The target is a ketosteroid isomerase-like protein from Actinomycetes.

Target sequence: MTTSHDDPTQVVKALVAAFNGDDLAAIEGLYEPDSVLIPRAGMEPVSGPDRMAGFARLRELGLPMKAEVRHSYIVDGIALLVVDWSIQGTAPDGREMNLSGTGTDVFRRGADGTWRYLIDNPDGGA

The starting binder is an antibody Fv, its residues numbered sequentially along each chain, VH and VL: VH: EVQLVESGGGLVQPGGSLRLSCAASGFTLRYFDIHWVRQAPGKGLEWVASIDPYNGKTSYADSVKGRFTISADTSKNTAYLQMNSLRAEDTAVYYCARAILYLIDYWGQGTLVTVSS VL: DIQMTQSPSSLSASVGDRVTITCRASQSIGNYLAWYQQKPGKAPKLLIYSASTLQSGVPSRFSGSRSGTDFTLTISSLQPEDFATYYCQQDYGYPFTFGQGTKVEIK

Predicted complex (target, then binder):
Amino acid sequence: MTTSHDDPTQVVKALVAAFNGDDLAAIEGLYEPDSVLIPRAGMEPVSGPDRMAGFARLRELGLPMKAEVRHSYIVDGIALLVVDWSIQGTAPDGREMNLSGTGTDVFRRGADGTWRYLIDNPDGGA
Amino acid sequence: EVQLVESGGGLVQPGGSLRLSCAASGFTLRYFDIHWVRQAPGKGLEWVASIDPYNGKTSYADSVKGRFTISADTSKNTAYLQMNSLRAEDTAVYYCARAILYLIDYWGQGTLVTVSS
Amino acid sequence: DIQMTQSPSSLSASVGDRVTITCRASQSIGNYLAWYQQKPGKAPKLLIYSASTLQSGVPSRFSGSRSGTDFTLTISSLQPEDFATYYCQQDYGYPFTFGQGTKVEIK
């Protein structure tokens, strides 16, 4: 759950586990300090605090996240992953929700061998 | 159950002011974007303003920028639209709406604002 | 600003007809398009989001599709309760914009 050392796919799995476990601090640890998130295709990137606010807002739905890595490309400590994700189910108020997308996410391998998000691009496959 | 209840509409003279309220229940306002969308009689829908109550960021349509101010009081679970320098073309039913990831998923019943001499 | 051009502005149809309403965005908006139904004196109701995803509780005769910047709402077999005004809206970014609406009337 906490860290992947050899496979950026494990970072995606850790994100899903931390989100579903309501562990926002663990989510933050999966990101490089200089990382950015692109909220929508073509929009200006946002930094850590706005990213974490976004996760807190999504968690308020009370629905689980799922993610499946479709493709993984690794060159020299940089990885590009194509990730199909969803947040769906029946919310506590009884409403069905189906939010989904395809991300094109970039990861960087640190000196300690740990992969972390560098560019979180959740709608990159739009 | 999610509810949004608008209030504060009424008749006002050109150049006047009104403050609309949007009382939210069934969800925590802080975690959802709130929009005001208006509809002039017999006309279509026009987005007016939005607020992200989590960080206070606001956005406005050009037609109201400088005259309208959207705000939120998370302790009262209520959003507001302060409308100043009102014009006849501001006459509309004003809807409050909730959004997640920009998607509007719940609308209030609307409150009528009439700007007339 | 992203303009949403909706057509037709009105149409007349009979129960059982297939109805198609189109909406064109002035720039790429991906799948960030919603369709709303509004009956007289009522607030709009979300039908379709993300261009093609049916909202919970909406009948399966409603569908949405996208081709580039062209978006289509289809009602496969019009029912009496479907006579209403329909709006598209881009939710890609601010300022959010709506199409001008399509009034669907009984023939």

Every structure and every outcome described here is computed by a structure prediction model, and none has been checked by experiment.

The first step is the VH mutation Y102F, in CDR-H3. In the starting design, which serves as the first reference, Y102 lies against R40 and M43 of the target. The predicted change in binding is none: the variant ranks about level with the reference, which is kept. F102 rests on the same two target residues. The two side chains differ only by a hydroxyl, so the likely reading is that the aromatic ring does the work here and the hydroxyl adds little.

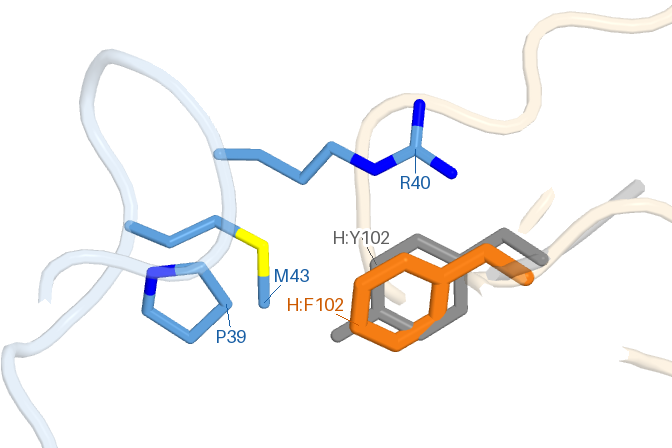
Close-up of VH Y102F with the target's P39, R40 and M43; the old side chain is gray, the new one orange and the target's residues blue. Throughout, dashed lines are the polar contacts of just the one model drawn; the text follows the consensus of the predictions, so the two can differ.

The next step pairs two VH mutations, F32Y in CDR-H1 and D52N in CDR-H2. F32 has no lasting contact with the target, while D52 packs against the target's R57 and forms a salt bridge with it. Taken together, the two mutations may well bind the target more tightly than the reference, according to the prediction, and both are carried forward. N52 now hydrogen-bonds to R57 in place of the salt bridge, and Y32 comes only marginally close to R57 and R95. Nearby, VH Y31 gains a backbone hydrogen bond to R57 and VH Y54 packs on that same arginine, although VH Y106 gives up its packing on R95. One plausible reason is that R57 still has the acid of VH D33, so a neutral partner at 52 is enough. The step does not show which mutation matters more.

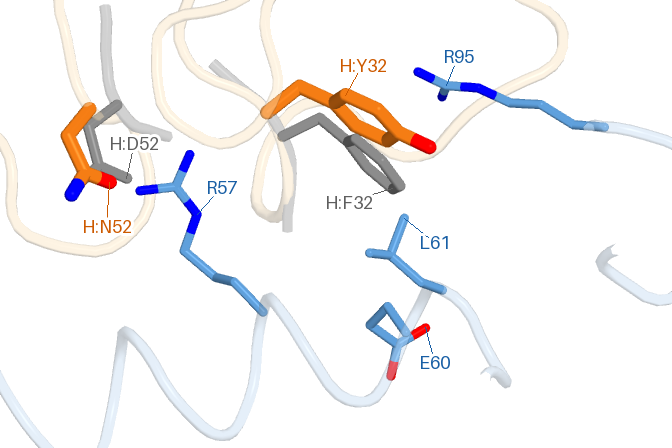
Close-up of VH F32Y and D52N with the target's R57, E60, L61 and R95.

In the VL chain, the mutation Y92L alters CDR-L3, where Y92 packs on the target's A41. Our calculations indicate that Y92L is neutral toward complex formation with the target, and the reference stands. L92 packs on R40 instead of A41. One contact seems to be exchanged for another, which suggests that this position does not depend on an aromatic ring.

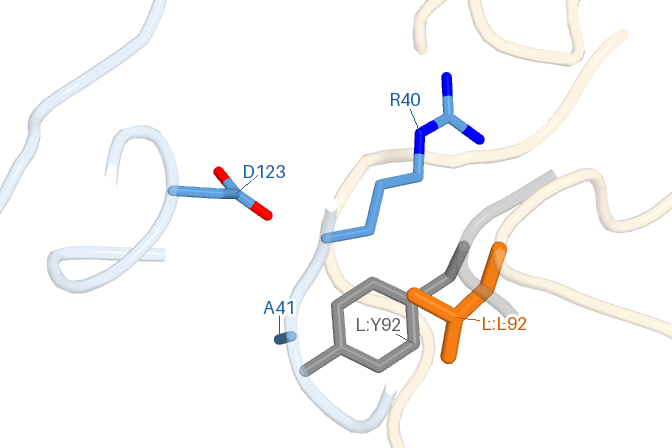
Close-up of VL Y92L with the target's R40, A41 and D123.

The following step combines VH D33N, in CDR-H1, with VL S50F, in CDR-L2. D33 forms a salt bridge with the target's R57, and S50 makes only slight contact with N98. In the double variant, the binder's predicted hold on the target is far weaker, and the reference is retained. The model offers no placement of this variant that can be trusted, so there are no new contacts to interpret. Asparagine is close to aspartate in size but carries no charge, and losing the negative charge opposite R57 is a likely part of the problem. The bulkier F50 may also contribute, and the two effects cannot be separated here.

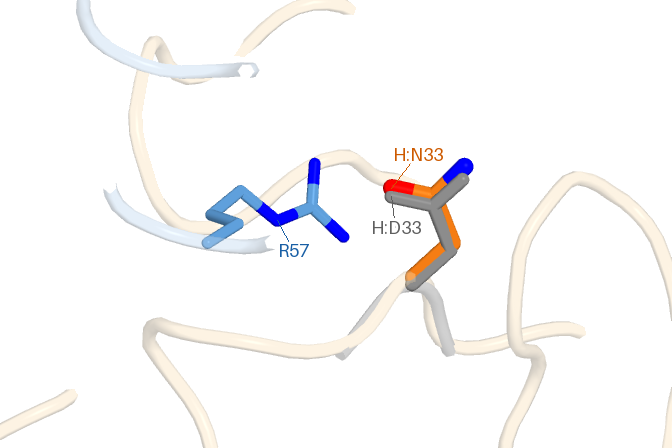
Close-up of VH D33N with the target's R57, the variant laid onto the earlier design's pose.

The VH mutation R98Q acts in CDR-H3. R98 sits close to the target's R95, one positive charge near another. Against the target, the R98Q variant is predicted to perform better than the reference, and Q98 is carried forward. The glutamine hydrogen-bonds to R95. VH I100 also packs on M97, and VH Y106 regains its packing on R95. The simplest inference is that removing the positive charge relieves a repulsion, while a polar side chain can still engage the arginine.

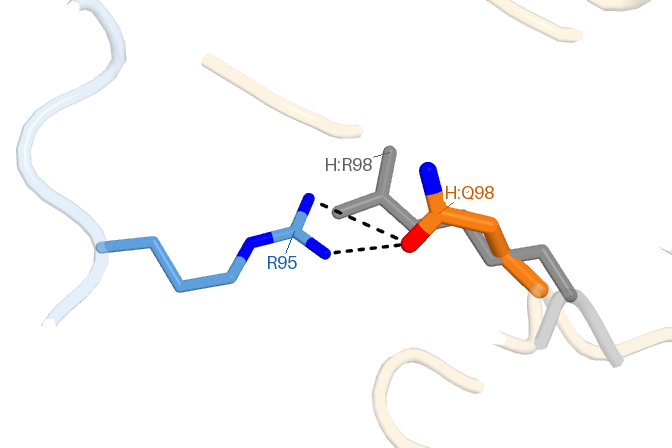
Close-up of VH R98Q with the target's R95.

Two CDR-H2 mutations in VH come next, N52D and Y54M. N52 hydrogen-bonds to the target's R57, and Y54 packs on A53, A56 and R57. The predicted change in binding is a decrease, and both mutations are dropped. D52 recovers a salt bridge with R57, but M54 touches only A53. Further away, VH Y31 loses its backbone hydrogen bond to R57, and VL Y92 and Y94 lose their packing on A41 and M43. Methionine lacks the broad ring of tyrosine, which may explain the reduced packing. The extra charge at 52 evidently does not compensate, though the pair leaves the two contributions mixed.

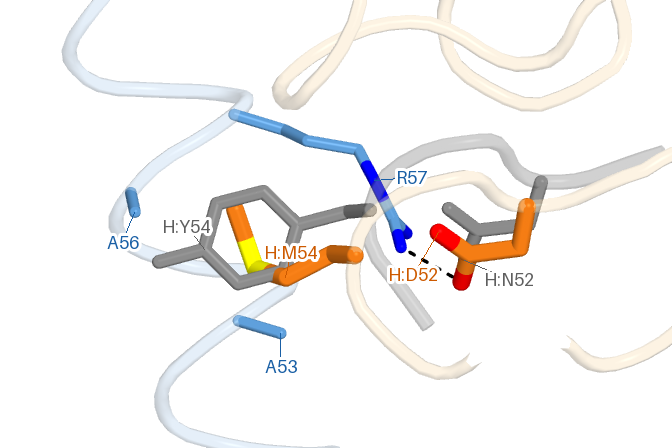
Close-up of VH N52D and Y54M with the target's A53, A56 and R57.

The next step joins two CDR-H3 mutations in VH, Q98R and L101T. Q98 hydrogen-bonds to the target's R95; L101 packs on L58 and L99 and makes a backbone hydrogen bond to R40. As a pair, these mutations may well bind the target much less tightly than the reference, by prediction, and neither is kept. R98 finds a salt bridge with D93 but again lies near the like charge of R95. T101 keeps the backbone hydrogen bond yet loses the packing on both leucines, and VH Y106 no longer packs on R95. Threonine is smaller and more polar than leucine, so a poorer hydrophobic contact is a reasonable explanation, alongside the returning repulsion at 98.

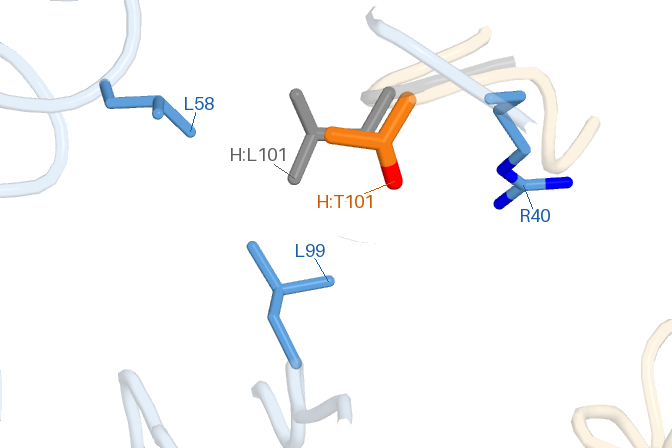
Close-up of VH L101T with the target's R40, L58 and L99.

VH Y31N, in CDR-H1, is then tried with VH D105L, in CDR-H3. Y31 packs on the target's R57 and E60 and makes a backbone hydrogen bond to R57, while D105 forms a salt bridge with R95. Our calculations indicate that the pair strongly disfavors complex formation with the target, and the reference is unchanged. No reliable arrangement of the complex emerges from the model, so the contacts of N31 and L105 remain unknown. The mutations remove an aromatic ring at one site and a negative charge facing an arginine at the other. Either loss could be costly, and the step does not apportion the blame.

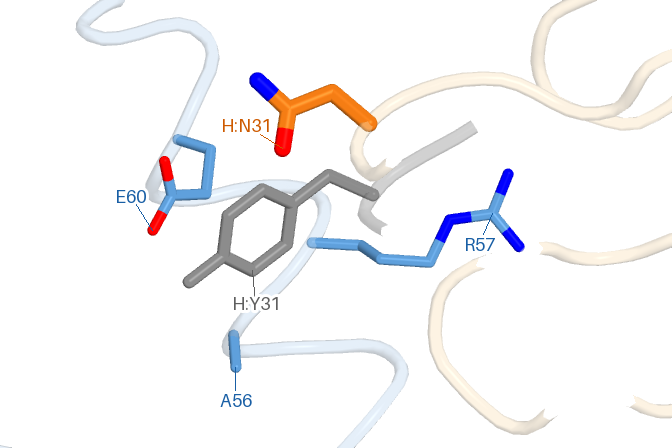
Close-up of VH Y31N with the target's A56, R57 and E60.

Attention returns to VL with G30Y, in CDR-L1, and Y92S, in CDR-L3. G30 has no lasting contact with the target, and Y92 packs on A41. In this double variant, the binder's hold on the target is predicted to be stronger, and both mutations are carried forward. Y30 packs on A41 and A126, S92 makes only slight contact with M43, and VL Y32 gains a side-chain hydrogen bond to the backbone of A41. There are losses too: VH L101 gives up its backbone hydrogen bond to R40 and its packing on L99, and VL Y94 its packing on M43. The new ring at 30 plausibly takes over the surface that Y92 covered, but the pair is not tested apart.

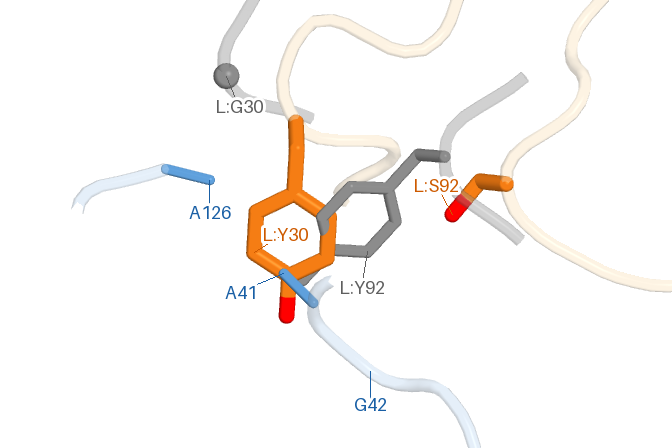
Close-up of VL G30Y and Y92S with the target's A41, G42 and A126.

The VH mutation Y32N revisits CDR-H1, where Y32 now packs on the target's E60. Against the target, the Y32N variant is predicted to perform worse than the reference, and Y32 is retained. N32 makes a hydrogen bond to R95 but no longer packs on E60. Asparagine is smaller and has no ring, so the gained hydrogen bond probably does not repay the lost packing.

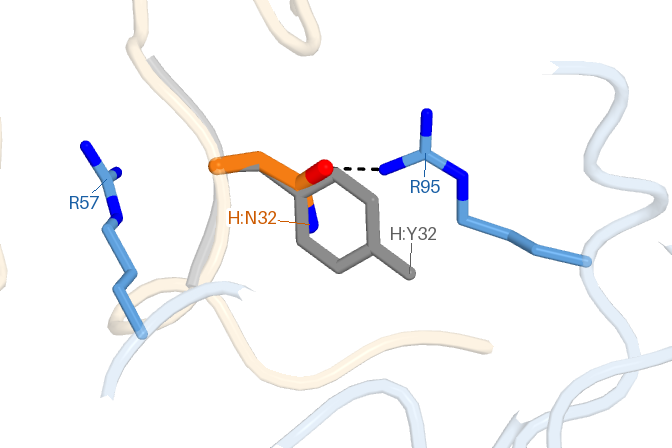
Close-up of VH Y32N with the target's R57 and R95, the old binder laid onto the new pose.

At the same position, VH Y32F replaces the tyrosine that packs on the target's E60. The predicted change in binding is none, and the reference keeps its tyrosine. F32 packs on both E60 and L61, and VL S56 gains a hydrogen bond to E96. Together with the asparagine variant, this suggests that the position favors an aromatic ring and has little need of the hydroxyl.

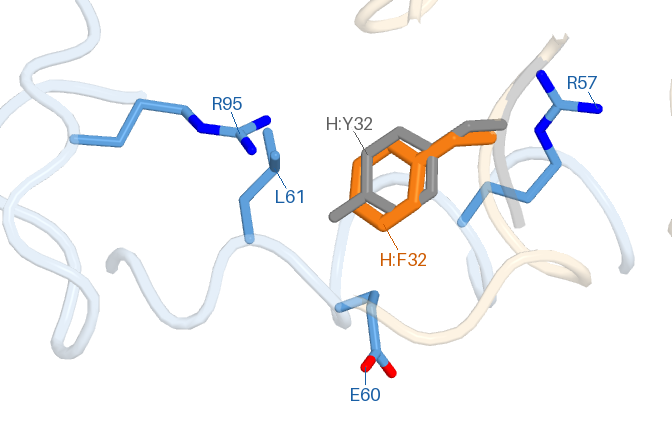
Close-up of VH Y32F with the target's R57, E60, L61 and R95.

The VL mutation Y32D changes a central residue of CDR-L1. Y32 packs on the target's R40, A41 and D123, and hydrogen-bonds both to D123 and to the backbone of A41. Taken alone, the Y32D variant may well bind the target far less tightly than the reference, by prediction, and it is set aside. D32 packs on R40 and forms a salt bridge with it, but now sits near D123, negative charge beside negative charge. That repulsion, added to the loss of the ring, likely outweighs the new salt bridge.

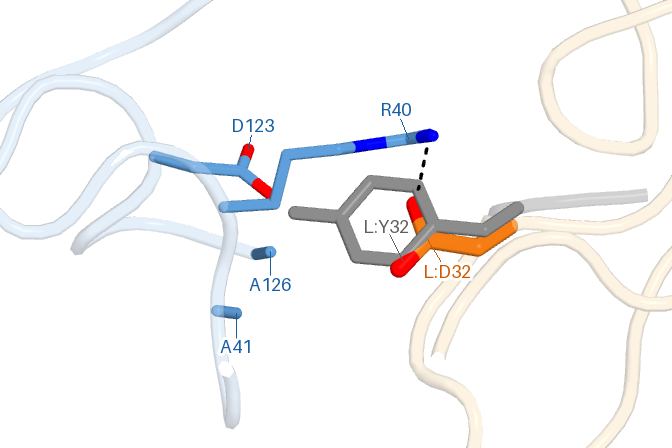
Close-up of VL Y32D with the target's R40, A41, D123 and A126.

A further step combines VH Y102L with VL Y32R. VH Y102 packs on the target's R40 and M43, and VL Y32 has the same contacts with R40, A41 and D123 as before. Our calculations indicate that the pair strongly disfavors complex formation with the target, and the reference holds. L102 still packs on R40 and M43. R32 packs on A41 and forms a salt bridge with D123, but it places a positive charge near R40. Elsewhere the contacts are reshuffled: VH L101 regains L99 and its backbone hydrogen bond to R40 but loses L58, VH Y32 gains a backbone hydrogen bond to R57, and VH Y31 and VL S56 lose their packing on R57 and E96. The like charges near R40 are a plausible cause, though the part played by L102 is not isolated.

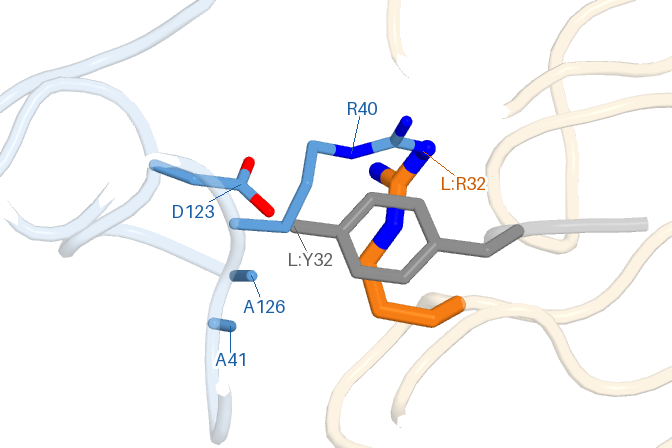
Close-up of VL Y32R with the target's R40, A41, D123 and A126.

Position 32 is then changed in both chains at once, with VH Y32K and VL Y32M. The VH tyrosine packs on the target's E60; the VL tyrosine packs on R40, A41 and D123 and hydrogen-bonds to D123 and to the backbone of A41. In this variant, the binder's predicted hold on the target is far weaker, and neither mutation is adopted. The model settles on no dependable pose, so the new contacts cannot be read. Both mutations remove an aromatic ring, and methionine cannot replace the hydrogen bonds of the VL tyrosine, but how much each contributes is unresolved.

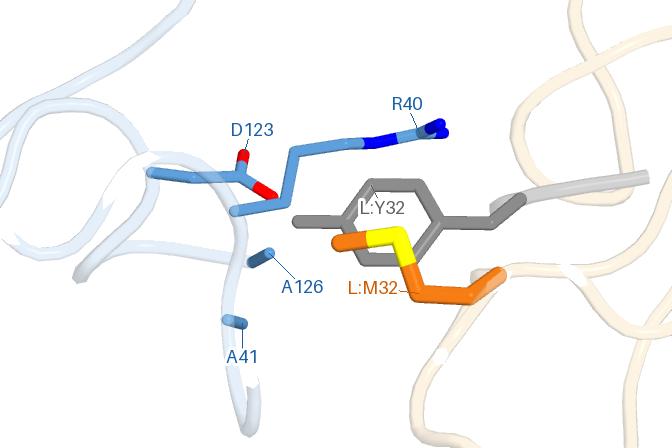
Close-up of VL Y32M with the target's R40, A41, D123 and A126.

The next pair is VH I100G, in CDR-H3, and VL Y32H, in CDR-L1. I100 packs on the target's L61, R95 and M97, while VL Y32 keeps its packing and hydrogen bonds around R40, A41 and D123. Against the target, the double variant is predicted to perform far worse than the reference, which remains in place. G100 has no lasting contact. H32 still packs on R40 and A41 and hydrogen-bonds to D123, but loses the bond to the backbone of A41. New polar contacts form in VH, from T28 to D93 and from R30 and Y31 to E60, while Y31 leaves R57. Glycine has no side chain to fill the space of isoleucine, a likely cause, with the histidine's share uncertain.

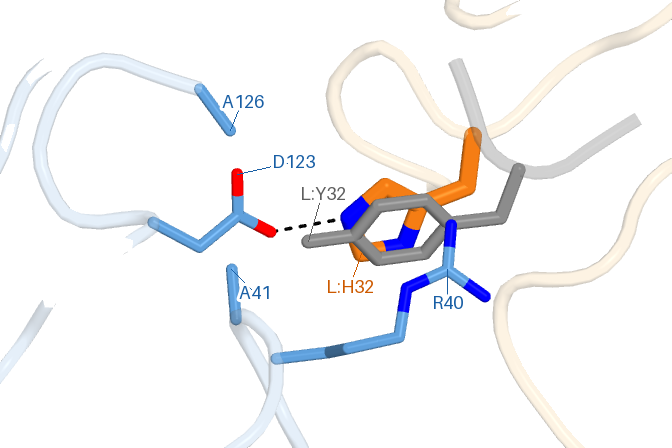
Close-up of VL Y32H with the target's R40, A41, D123 and A126.

Two VH mutations already seen in other settings, Y32F and Q98R, are now combined. Y32 packs on the target's E60, and Q98 hydrogen-bonds to R95. The predicted change in binding is a decrease, and the reference is kept. F32 makes only slight contact with R57, and R98 only slight contact with D93. Since Y32F by itself is predicted to be neutral, the loss points toward Q98R, which removes the hydrogen bond to R95 and restores a positive charge in an arginine-rich area.

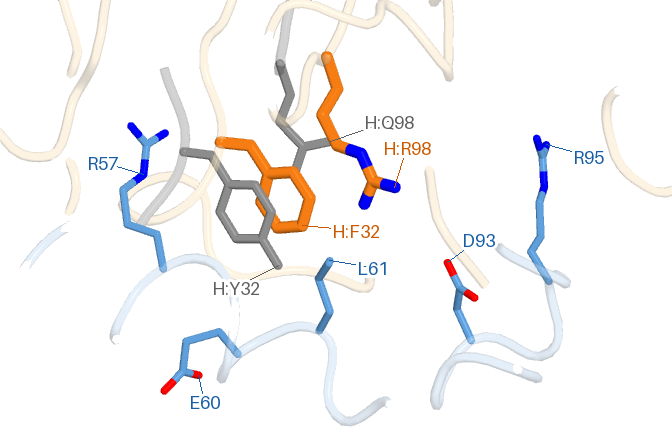
Close-up of VH Y32F and Q98R with the target's R57, E60, L61, D93 and R95.

The step after this pairs two CDR-H1 mutations in VH, T28N and D33G. T28 is only marginally in contact with the target's E60, whereas D33 holds R57 in a salt bridge. Taken together, they may well bind the target far less tightly than the reference, by prediction, and both are rejected. N28 has no lasting contact, G33 makes only slight contact with R57, and VH Y106 loses its packing on R95. Because T28 contributes so little beforehand, the missing acid at 33 is the likelier cause, though the pair does not prove it.

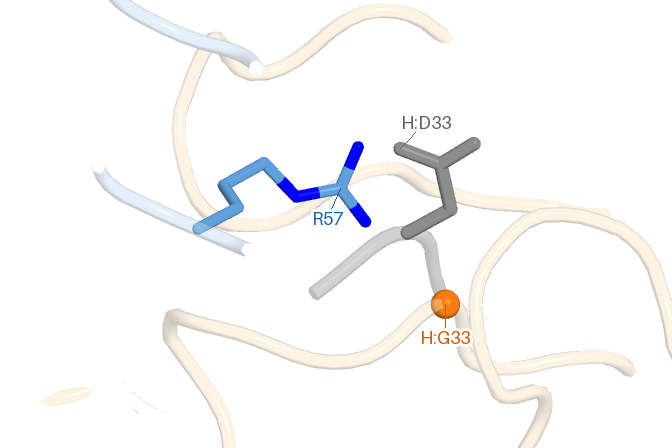
Close-up of VH D33G with the target's R57.

The best design overall is therefore the reference that emerges from the G30Y and Y92S step. It carries VH F32Y, D52N and R98Q with VL G30Y and Y92S, and is predicted to bind far better than the starting design: VH: EVQLVESGGGLVQPGGSLRLSCAASGFTLRYYDIHWVRQAPGKGLEWVASINPYNGKTSYADSVKGRFTISADTSKNTAYLQMNSLRAEDTAVYYCAQAILYLIDYWGQGTLVTVSS VL: DIQMTQSPSSLSASVGDRVTITCRASQSIYNYLAWYQQKPGKAPKLLIYSASTLQSGVPSRFSGSRSGTDFTLTISSLQPEDFATYYCQQDSGYPFTFGQGTKVEIK

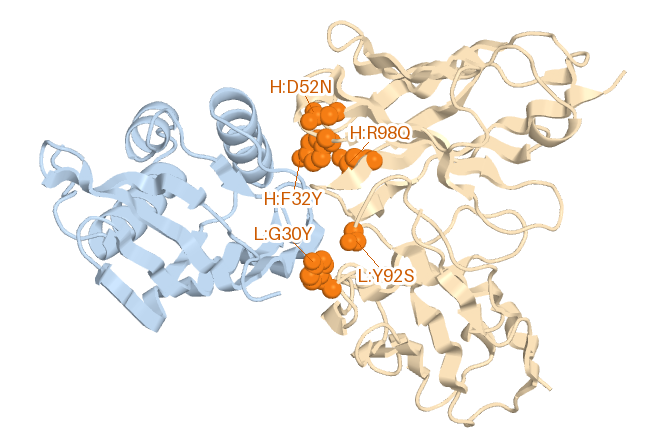
The whole final complex, with the target in pale blue, the binder in pale orange and the side chains that differ from the start as orange spheres.

What this target wants from a binder, as far as the predictions show, is set largely by three arginines, R40, R57 and R95. Opposite R57, the predictions favor an acid at VH 33, since both variants without it fall far behind, though each carries a second mutation. They favor neutral asparagine over aspartate at VH 52, again only from paired changes. Near R95, VH 98 should be polar and uncharged: glutamine is favored on its own over arginine, and arginine does poorly whenever it returns. An acid at VH 105 also appears useful, on the evidence of one pair.

Around these charges the interface wants rings and hydrophobic bulk. VH 32 favors tyrosine or phenylalanine over asparagine, and VH 102 accepts either aromatic residue. Tyrosine at VH 31 and 54, isoleucine at VH 100 and leucine at VH 101 all look worth keeping, though each was replaced only alongside another mutation.

In VL, tyrosine at 32 is the most clearly demanding position. Aspartate alone is predicted to be far worse, and arginine, methionine and histidine all appear in pairs that fare equally badly. A side chain here must suit both R40 and D123, which a charged residue of either sign does not. Tyrosine at VL 30 is a promising addition beside A41 and A126, while VL 92 is tolerant, with leucine on par with tyrosine and serine acceptable when Y30 is present. The things to avoid are positive charge near R95 or R40, negative charge near D123, and small residues where a ring or a large hydrophobic side chain fills the interface.